# Designing an antibody Fv against a phosphopantetheine-containing protein

The target is a phosphopantetheine-containing protein from Gammaproteobacteria: MHKHEFIALVEDFMDIKLTESAMSMQLVDLEGWDSLHAVRLLSELEMLTGHPVPIPAFLKANTLGDIHRLATLEEAL

Its site is largely helical, mixing acidic and hydrophobic side chains.

The starting Fv is: VH: EVQLQESGPSLVKPSQTLSLTCSVTGDSVTSRYFNWIRKFPGNKLEYMGYISPRGRTRYNPSLESRISITRDTSKNQYYLQLNSVTTEDTATYFCARWFLPFTIDYWGQGTTLTVSS VL: QAVVTQESALTTSPGETVTLTCRSSTGAVTEGHNPNWVQEKPDHLFTGLIGGTDRRMPGVPARFSGSLIGDKAALTITGAQTEDEAIYFCALWQGKILVFGGGTKLTVL

Computed backbone of the complex, before any changes:
Amino acid sequence: MHKHEFIALVEDFMDIKLTESAMSMQLVDLEGWDSLHAVRLLSELEMLTGHPVPIPAFLKANTLGDIHRLATLEEAL
Amino acid sequence: EVQLQESGPSLVKPSQTLSLTCSVTGDSVTSRYFNWIRKFPGNKLEYMGYISPRGRTRYNPSLESRISITRDTSKNQYYLQLNSVTTEDTATYFCARWFLPFTIDYWGQGTTLTVSS
Amino acid sequence: QAVVTQESALTTSPGETVTLTCRSSTGAVTEGHNPNWVQEKPDHLFTGLIGGTDRRMPGVPARFSGSLIGDKAALTITGAQTEDEAIYFCALWQGKILVFGGGTKLTVL
Repeated sequence: MHKHEFIALVEDFMDIKLTESAMSMQLVDLEGWDSLHAVRLLSELEMLTGHPVPIPAFLKANTLGDIHRLATLEEAL
Repeated sequence: EVQLQESGPSLVKPSQTLSLTCSVTGDSVTSRYFNWIRKFPGNKLEYMGYISPRGRTRYNPSLESRISITRDTSKNQYYLQLNSVTTEDTATYFCARWFLPFTIDYWGQGTTLTVSS
Repeated sequence: QAVVTQESALTTSPGETVTLTCRSSTGAVTEGHNPNWVQEKPDHLFTGLIGGTDRRMPGVPARFSGSLIGDKAALTITGAQTEDEAIYFCALWQGKILVFGGGTKLTVL
């Protein structure tokens, strides 16, 4: 999943406008981000990619870039 | 193999509501993003909107006051409703799937709708 | 709303390389526009070819490739075939929706 595809997915999921600088932004600083959105995004990523995202690694993510890296790790496998 | 099939009326009068069905086989209507796209006379395509795996909808701003996309997961179908149609809504309507976010892979055959008095 | 512009028509011959382009009225086309290419053959037969700029859909012949060239998205057909005669649409992500170009009619003589 390319960075731009991921950003577009999150913009749609959160109904917000993002720039590429959002990849390094802390998740707690994203407008409307909370644990419910985290679980829903994980579920959507798993459905779209067809690969499970490790819950422990997902829960340790601090930035959107961290989440994107998890979503792209399945391509290497 | 994923297949998408549109169905609905071929003729609707102005001011009525258009209702179309897309039947999905080979995939679940909750597994991907499913879309409605229409083609006008003169070969112009317009993206109308989508329904997400969790049932969230997003619409083209030009249609937002008139459009509704819904689904029935037990029938594996999703639907287009377009209110207050005019002759400018005459088009061939397609359902389509996103393979990954924003990448269109499968298209239906299309169903032609004429709005005429 | 952005306007997406394509060549209205192009003519090529079997075995030749042809490139179709896709431009946005808002500026340079980037990876963030997630360029898509779709082929239409007679009787409304639509097939997705390319998404994410260069990602070929399963079953699409290798002669089709996508790229960014300058400020535009591009679809290149290397060694065009007579069955490639079709209308080709590009679509660009514009934040909330895809916006389609006017389509390029490719004739293969």

Binder residues are marked VH or VL, unmarked residues are the target's, and numbering is sequential along each chain. The parent is the best design so far. All structures and binding effects are computed rather than measured.

## 1. VL G52Y

VL Gly52, in CDR-L2, grazes His2 and Glu5. How would you characterise the impact of tyrosine here on the bound state?

The bound state is predicted to be destabilised, so the parent stays. No reliable pose emerges, but a ring may not fit where glycine already reaches the target.

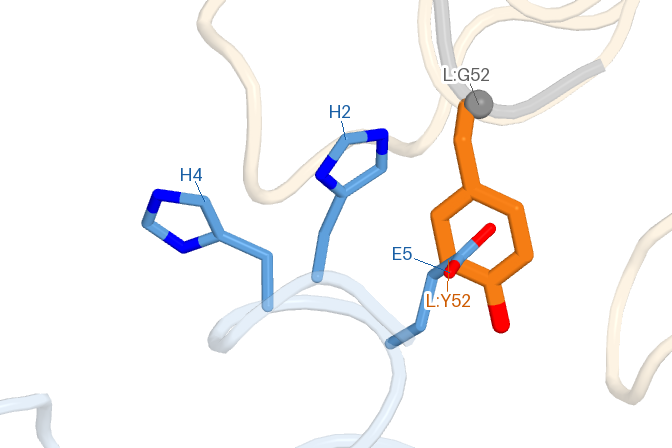
VL G52Y is overlaid on the parent's pose near His2, His4 and Glu5, with the old residue gray, the new orange and the target's blue. In every panel, a dashed line is a polar contact in that particular model; the description keeps to bonds found in a majority of the models.

## 2. VL G32R

VL Gly32, in CDR-L1, only brushes His4. Does arginine make the binder stick better?

Yes, predicted binding improves, and this mutant becomes the parent. VL Arg32 lies against Ile7, forms a salt bridge with Glu11 and hydrogen-bonds to the Leu18 backbone. Its length and positive charge probably recruit surface that glycine cannot reach.

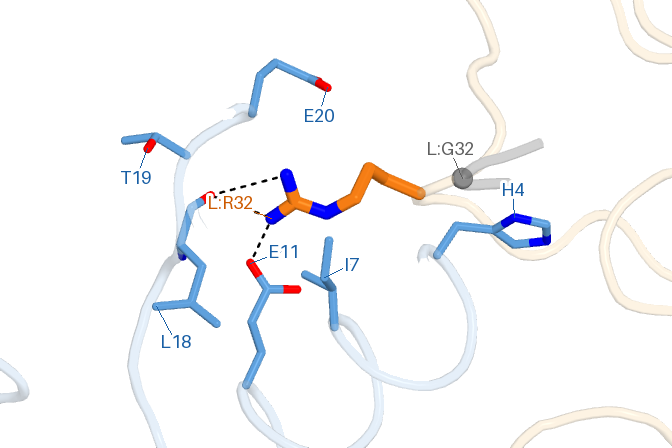
VL G32R is shown with Ile7, Glu11 and Leu18.

## 3. VL N34H

VL Asn34, in CDR-L1, rests against Glu5. Is histidine good or bad for binding?

Neither, by prediction, and the parent stays. The ring touches His4, Glu5 and Ala8, but CDR-L2 loses hydrogen bonds to His2 and His4, which may cancel the gain.

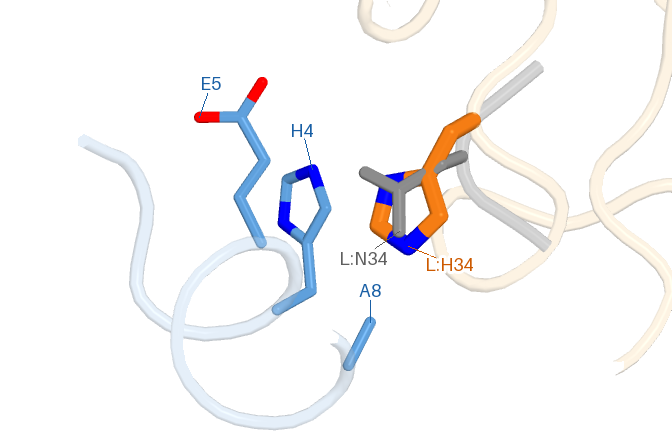
VL N34H is shown with His4, Glu5 and Ala8.

## 4. VH R54H/F102Y and VL R32L

VH Arg54 touches Met47, VH Phe102 covers Ala8 and Leu9, and VL Arg32 engages Ile7, Glu11 and Leu18. Would you keep this mutant or drop it?

Drop it; predicted binding suffers greatly, and the pose is uncertain. Leucine cannot form the Glu11 salt bridge, and tyrosine brings a hydroxyl to a hydrophobic patch, but no single replacement can be blamed.

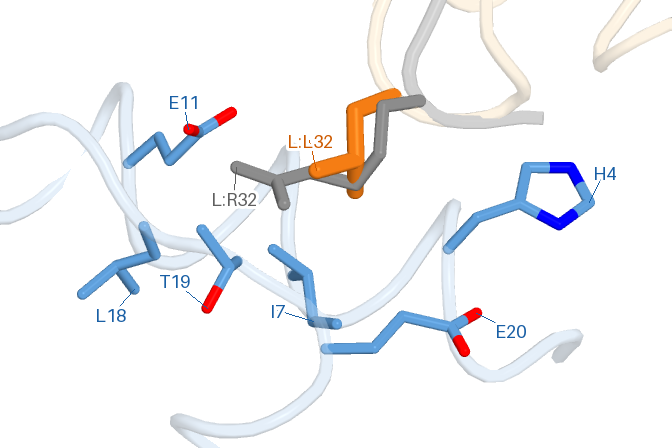
VL R32L is shown with Ile7, Glu11 and Leu18.

## 5. VH P53S/R54K/L100V

VH Pro53 and VH Arg54, in CDR-H2, both contact Met47, while VH Leu100 skims Glu5 and Leu48. Do these replacements give the target a stronger partner than the parent?

No, a weaker one is predicted, and it is set aside. Losing proline may loosen the loop, though without a dependable pose the cause remains open.

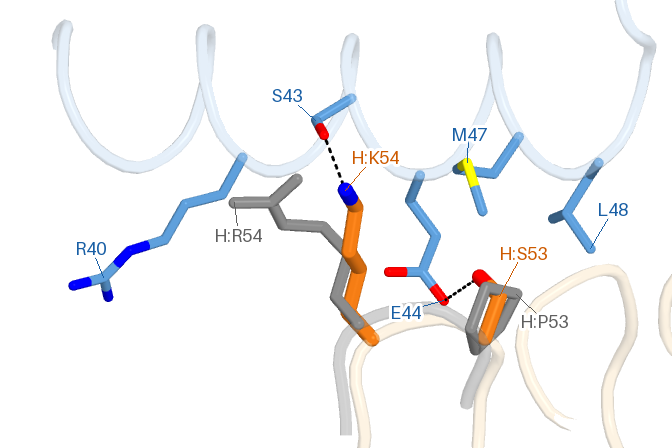
VH P53S/R54K is shown with Glu44, Met47 and Leu48.

## 6. VH L100W

VH Leu100, in CDR-H3, makes only glancing contact with Glu5 and Leu48. Is the tryptophan mutant expected to keep, gain or lose binding?

It is expected to lose binding, so leucine stays. The complex cannot be modelled reliably; the indole may be too bulky, since light contact need not mean spare room.

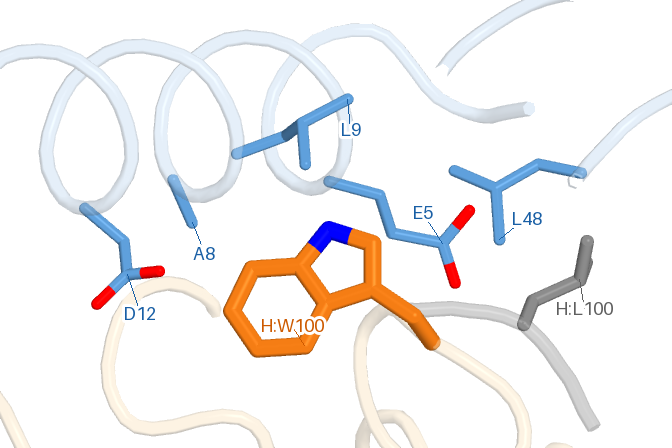
VH L100W is shown with Glu5, Leu9 and Leu48.

## 7. VL R32D/N34G/G95D

VL Arg32 pairs with Glu11, VL Asn34 touches Glu5, and VL Gly95 has no lasting contact. How do these replacements affect the bound state?

The computed bound state is destabilised, and the parent stays. No pose is trustworthy, but exchanging arginine for aspartate and adding another acid plausibly repels this acidic surface.

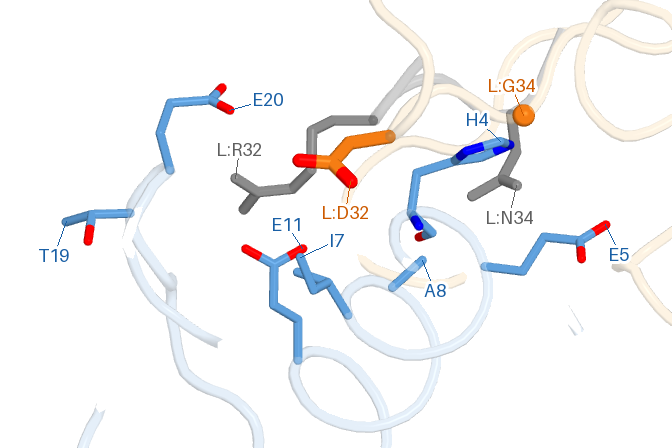
VL R32D/N34G is overlaid on the parent's pose near Glu5, Ile7 and Glu11.

## 8. VH Y33R

VH Tyr33, in CDR-H1, hydrogen-bonds to Glu44 and lies against it and Leu48. In your view, does arginine make the binder stick better?

No, predicted binding stays roughly level, and tyrosine is retained. VH Arg33 forms salt bridges with Asp12 and Glu44, but the ring's packing disappears and VH Arg56 loses its own bridge to Glu44. The new charge seems to redistribute interactions without adding strength.

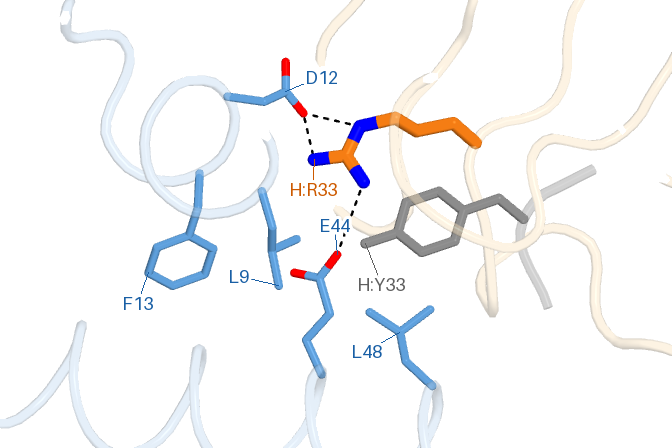
VH Y33R is shown with Asp12, Glu44 and Leu48.

## 9. VL R55Y

VL Arg55, in CDR-L2, touches and hydrogen-bonds to His2 and forms a salt bridge with Glu5. Is tyrosine good or bad for binding?

Very bad, by prediction, so arginine stays. The mutant finds no convincing pose. A neutral ring cannot replace the charge pairing with Glu5, which likely anchors this loop.

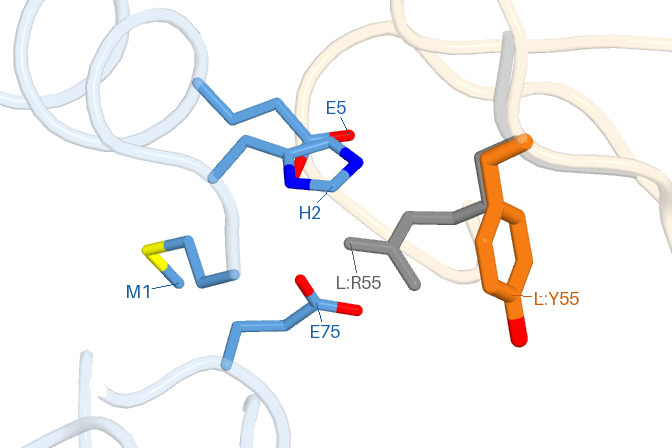
VL R55Y is overlaid on the parent's pose near His2 and Glu5.

## 10. VH P101I and VL N34H

VH Pro101, in CDR-H3, contacts Met1, Leu9 and Leu48, while VL Asn34 touches Glu5. Would you keep this mutant or drop it?

Keep it; predicted binding improves, making it the parent. VH Ile101 lies along Glu5, Ala8 and Leu9, VL His34 meets His4, and VH Tyr33 gains a hydrogen bond to Asp12. Since VL N34H alone is neutral, isoleucine's fit against the helix probably drives the gain, though the two may cooperate.

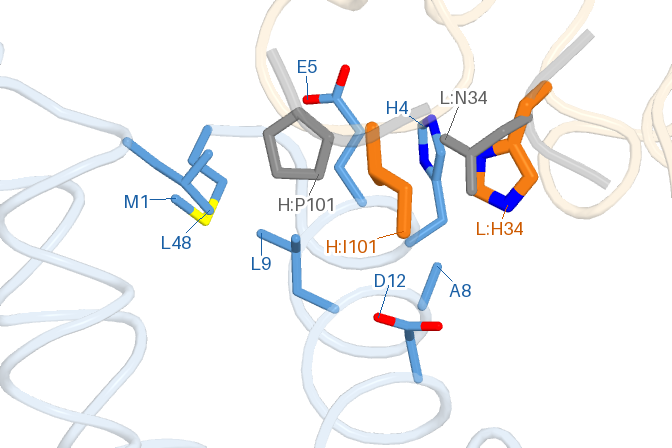
VH P101I and VL N34H are shown with His4, Glu5, Ala8 and Leu9.

## 11. VH Y50E/R54L and VL G52L

VH Tyr50 hydrogen-bonds to Asp12, VH Arg54 now lies against the like-charged Arg40, and VL Gly52 brushes His2, His4 and Glu5. Could this mutant be a stronger partner than the parent?

No, a far weaker one is predicted, with no settled pose, and it is discarded. Glutamate may repel Asp12 and leucine may crowd VL position 52, but neither effect is isolated.

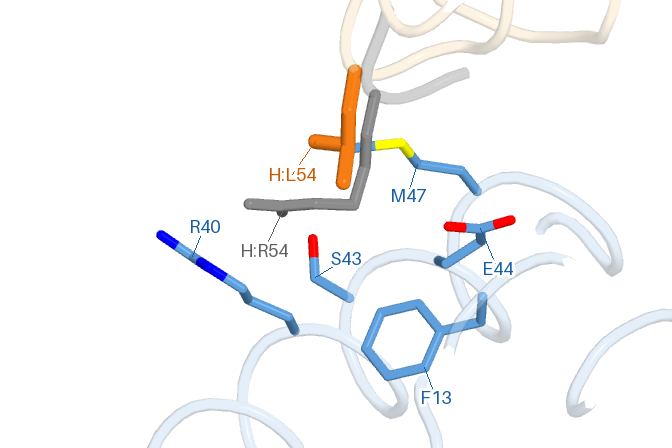
VH R54L is overlaid on the parent's pose near Arg40, Glu44 and Met47.

## 12. VH Y50R/R54K

VH Tyr50 rests on Asp12, and VH Arg54 on Arg40. Should this mutant keep, gain or lose binding?

It is predicted to lose binding, so the parent stays. VH Arg50 forms a salt bridge with Asp12, and VH Lys54 hydrogen-bonds to Ser43 and touches Glu44 and Met47. However, hydrogen bonds from VH Tyr33 to Asp12 and VL Asp54 to His2 vanish, perhaps outweighing those additions.

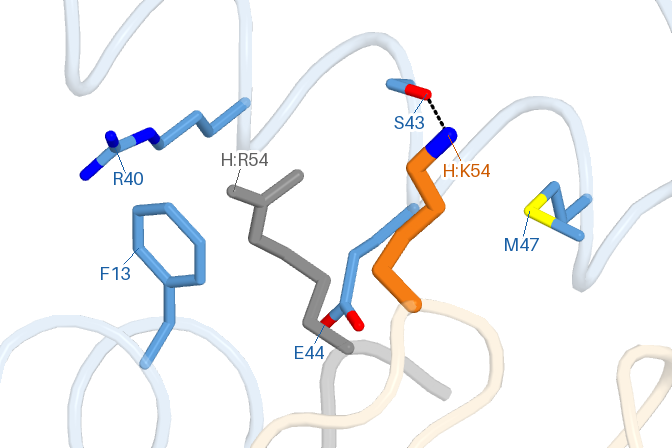
VH R54K is shown with Ser43, Glu44 and Met47.

## 13. VH P53A and VL G52S

VH Pro53 sits against Leu48, while VL Gly52 skims His2, His4 and Glu5. What happens to the bound state?

It is destabilised in the prediction, and neither replacement is kept. VH Ala53 touches Met47 and VL Ser52 hydrogen-bonds to Glu5. The cost may lie nearby, as VH Tyr33 loses its Leu9 contact and Asp12 hydrogen bond, and VH Ile101 leaves Glu5.

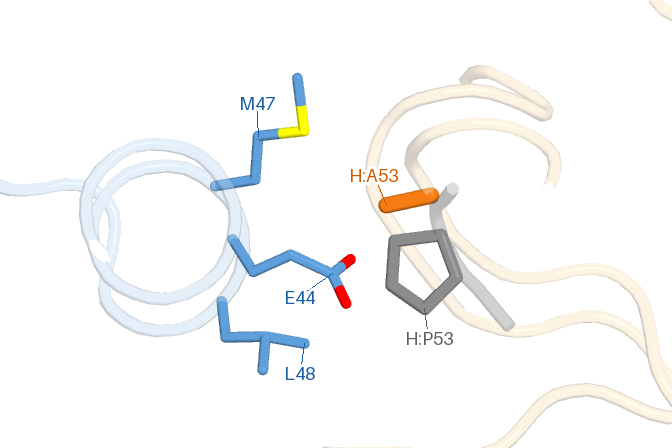
VH P53A is shown with Glu44, Met47 and Leu48.

## 14. VH R54G

VH Arg54 still lies against Arg40. Does glycine make the binder stick better?

Yes, modelled binding improves, and this mutant becomes the parent. VH Gly54 just grazes Glu44, while VH Arg56 gains a hydrogen bond to the Asp12 backbone. Relief of repulsion from Arg40 is plausible, as is added loop flexibility. Other neutral residues here appear only in combined mutants, so they cannot settle which matters.

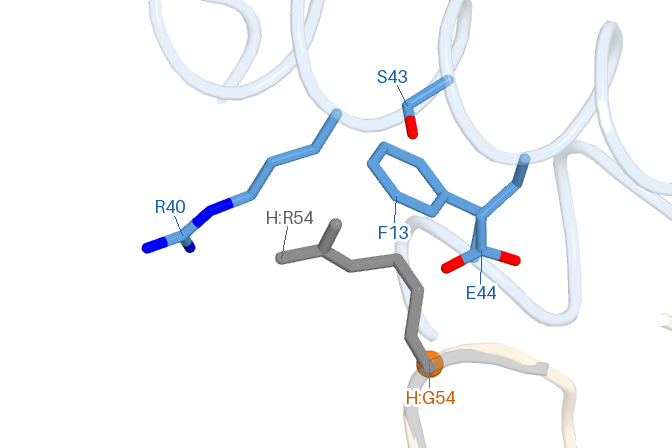
VH R54G is shown with Arg40, Ser43 and Glu44.

## 15. VH T103S and VL M57F/W93R

VH Thr103 lightly touches Glu5, while VL Met57 and VL Trp93 make no lasting contact. Are these replacements good or bad for binding?

Good, by prediction, and all pass into the parent. VL Arg93, in CDR-L3, forms a salt bridge with Glu11, whereas VH Ser103 and VL Phe57 add no contacts. That bridge is the likeliest cause, although it is not tested alone.

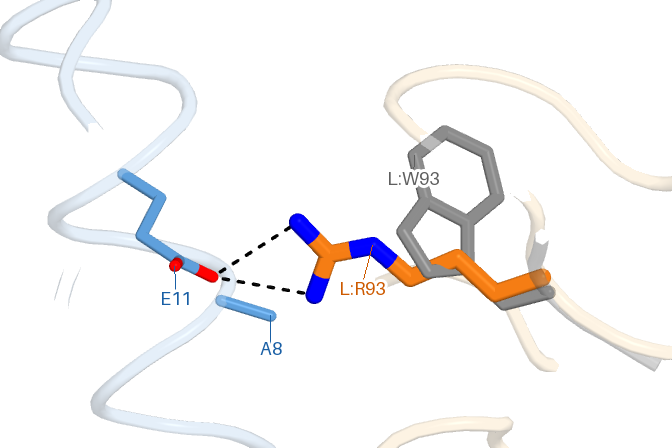
VL W93R is shown with Ala8 and Glu11.

## 16. VH T57K and VL T53A

Neither VH Thr57 nor VL Thr53 steadily touches the target. Would you keep this mutant or drop it?

Either way; predicted binding hardly shifts, and the parent stays. The new residues also lack steady contacts, which probably explains the result.

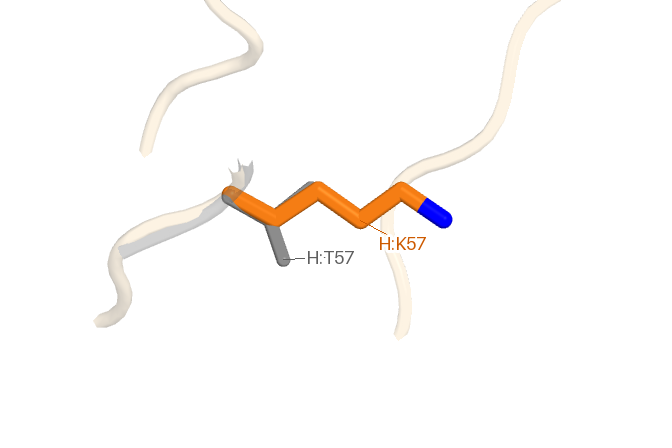
VH T57K is shown with no target residue near enough to draw.

## What the predictions favor

The best design is mutant 15, which carries VH R54G/P101I/T103S and VL G32R/N34H/M57F/W93R and is predicted to bind far better than the start.

Its sequence is: VH: EVQLQESGPSLVKPSQTLSLTCSVTGDSVTSRYFNWIRKFPGNKLEYMGYISPGGRTRYNPSLESRISITRDTSKNQYYLQLNSVTTEDTATYFCARWFLIFSIDYWGQGTTLTVSS VL: QAVVTQESALTTSPGETVTLTCRSSTGAVTERHHPNWVQEKPDHLFTGLIGGTDRRFPGVPARFSGSLIGDKAALTITGAQTEDEAIYFCALRQGKILVFGGGTKLTVL

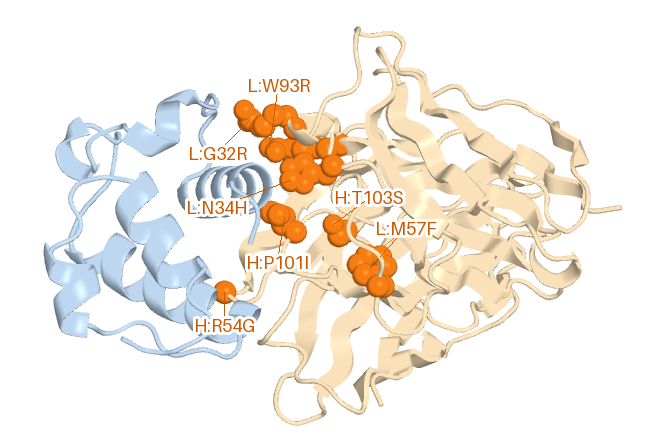
The final complex shows the target in pale blue, the binder in pale orange and the changed side chains as orange spheres.

The predictions favor positive side chains facing the target's acids: VL Arg32 and VL Arg93 at Glu11, VL Arg55 at Glu5, VH Arg56 at Asp12 and Glu44, and VH Arg58 and VL Lys96 at Asp15. They also favor hydrophobic residues at VH 100–102 over Ala8, Leu9 and Leu48. Tyrosines at VH 33 and 50 supply hydrogen bonds to Asp12, and glycine suits VH 54 and VL 52.

They argue against large rings at VL 52 or VH 100, losing VL Arg55, and placing arginine beside Arg40. Less certainly, they disfavor added acids. A new salt bridge seems to help most where it displaces little that already holds the interface together.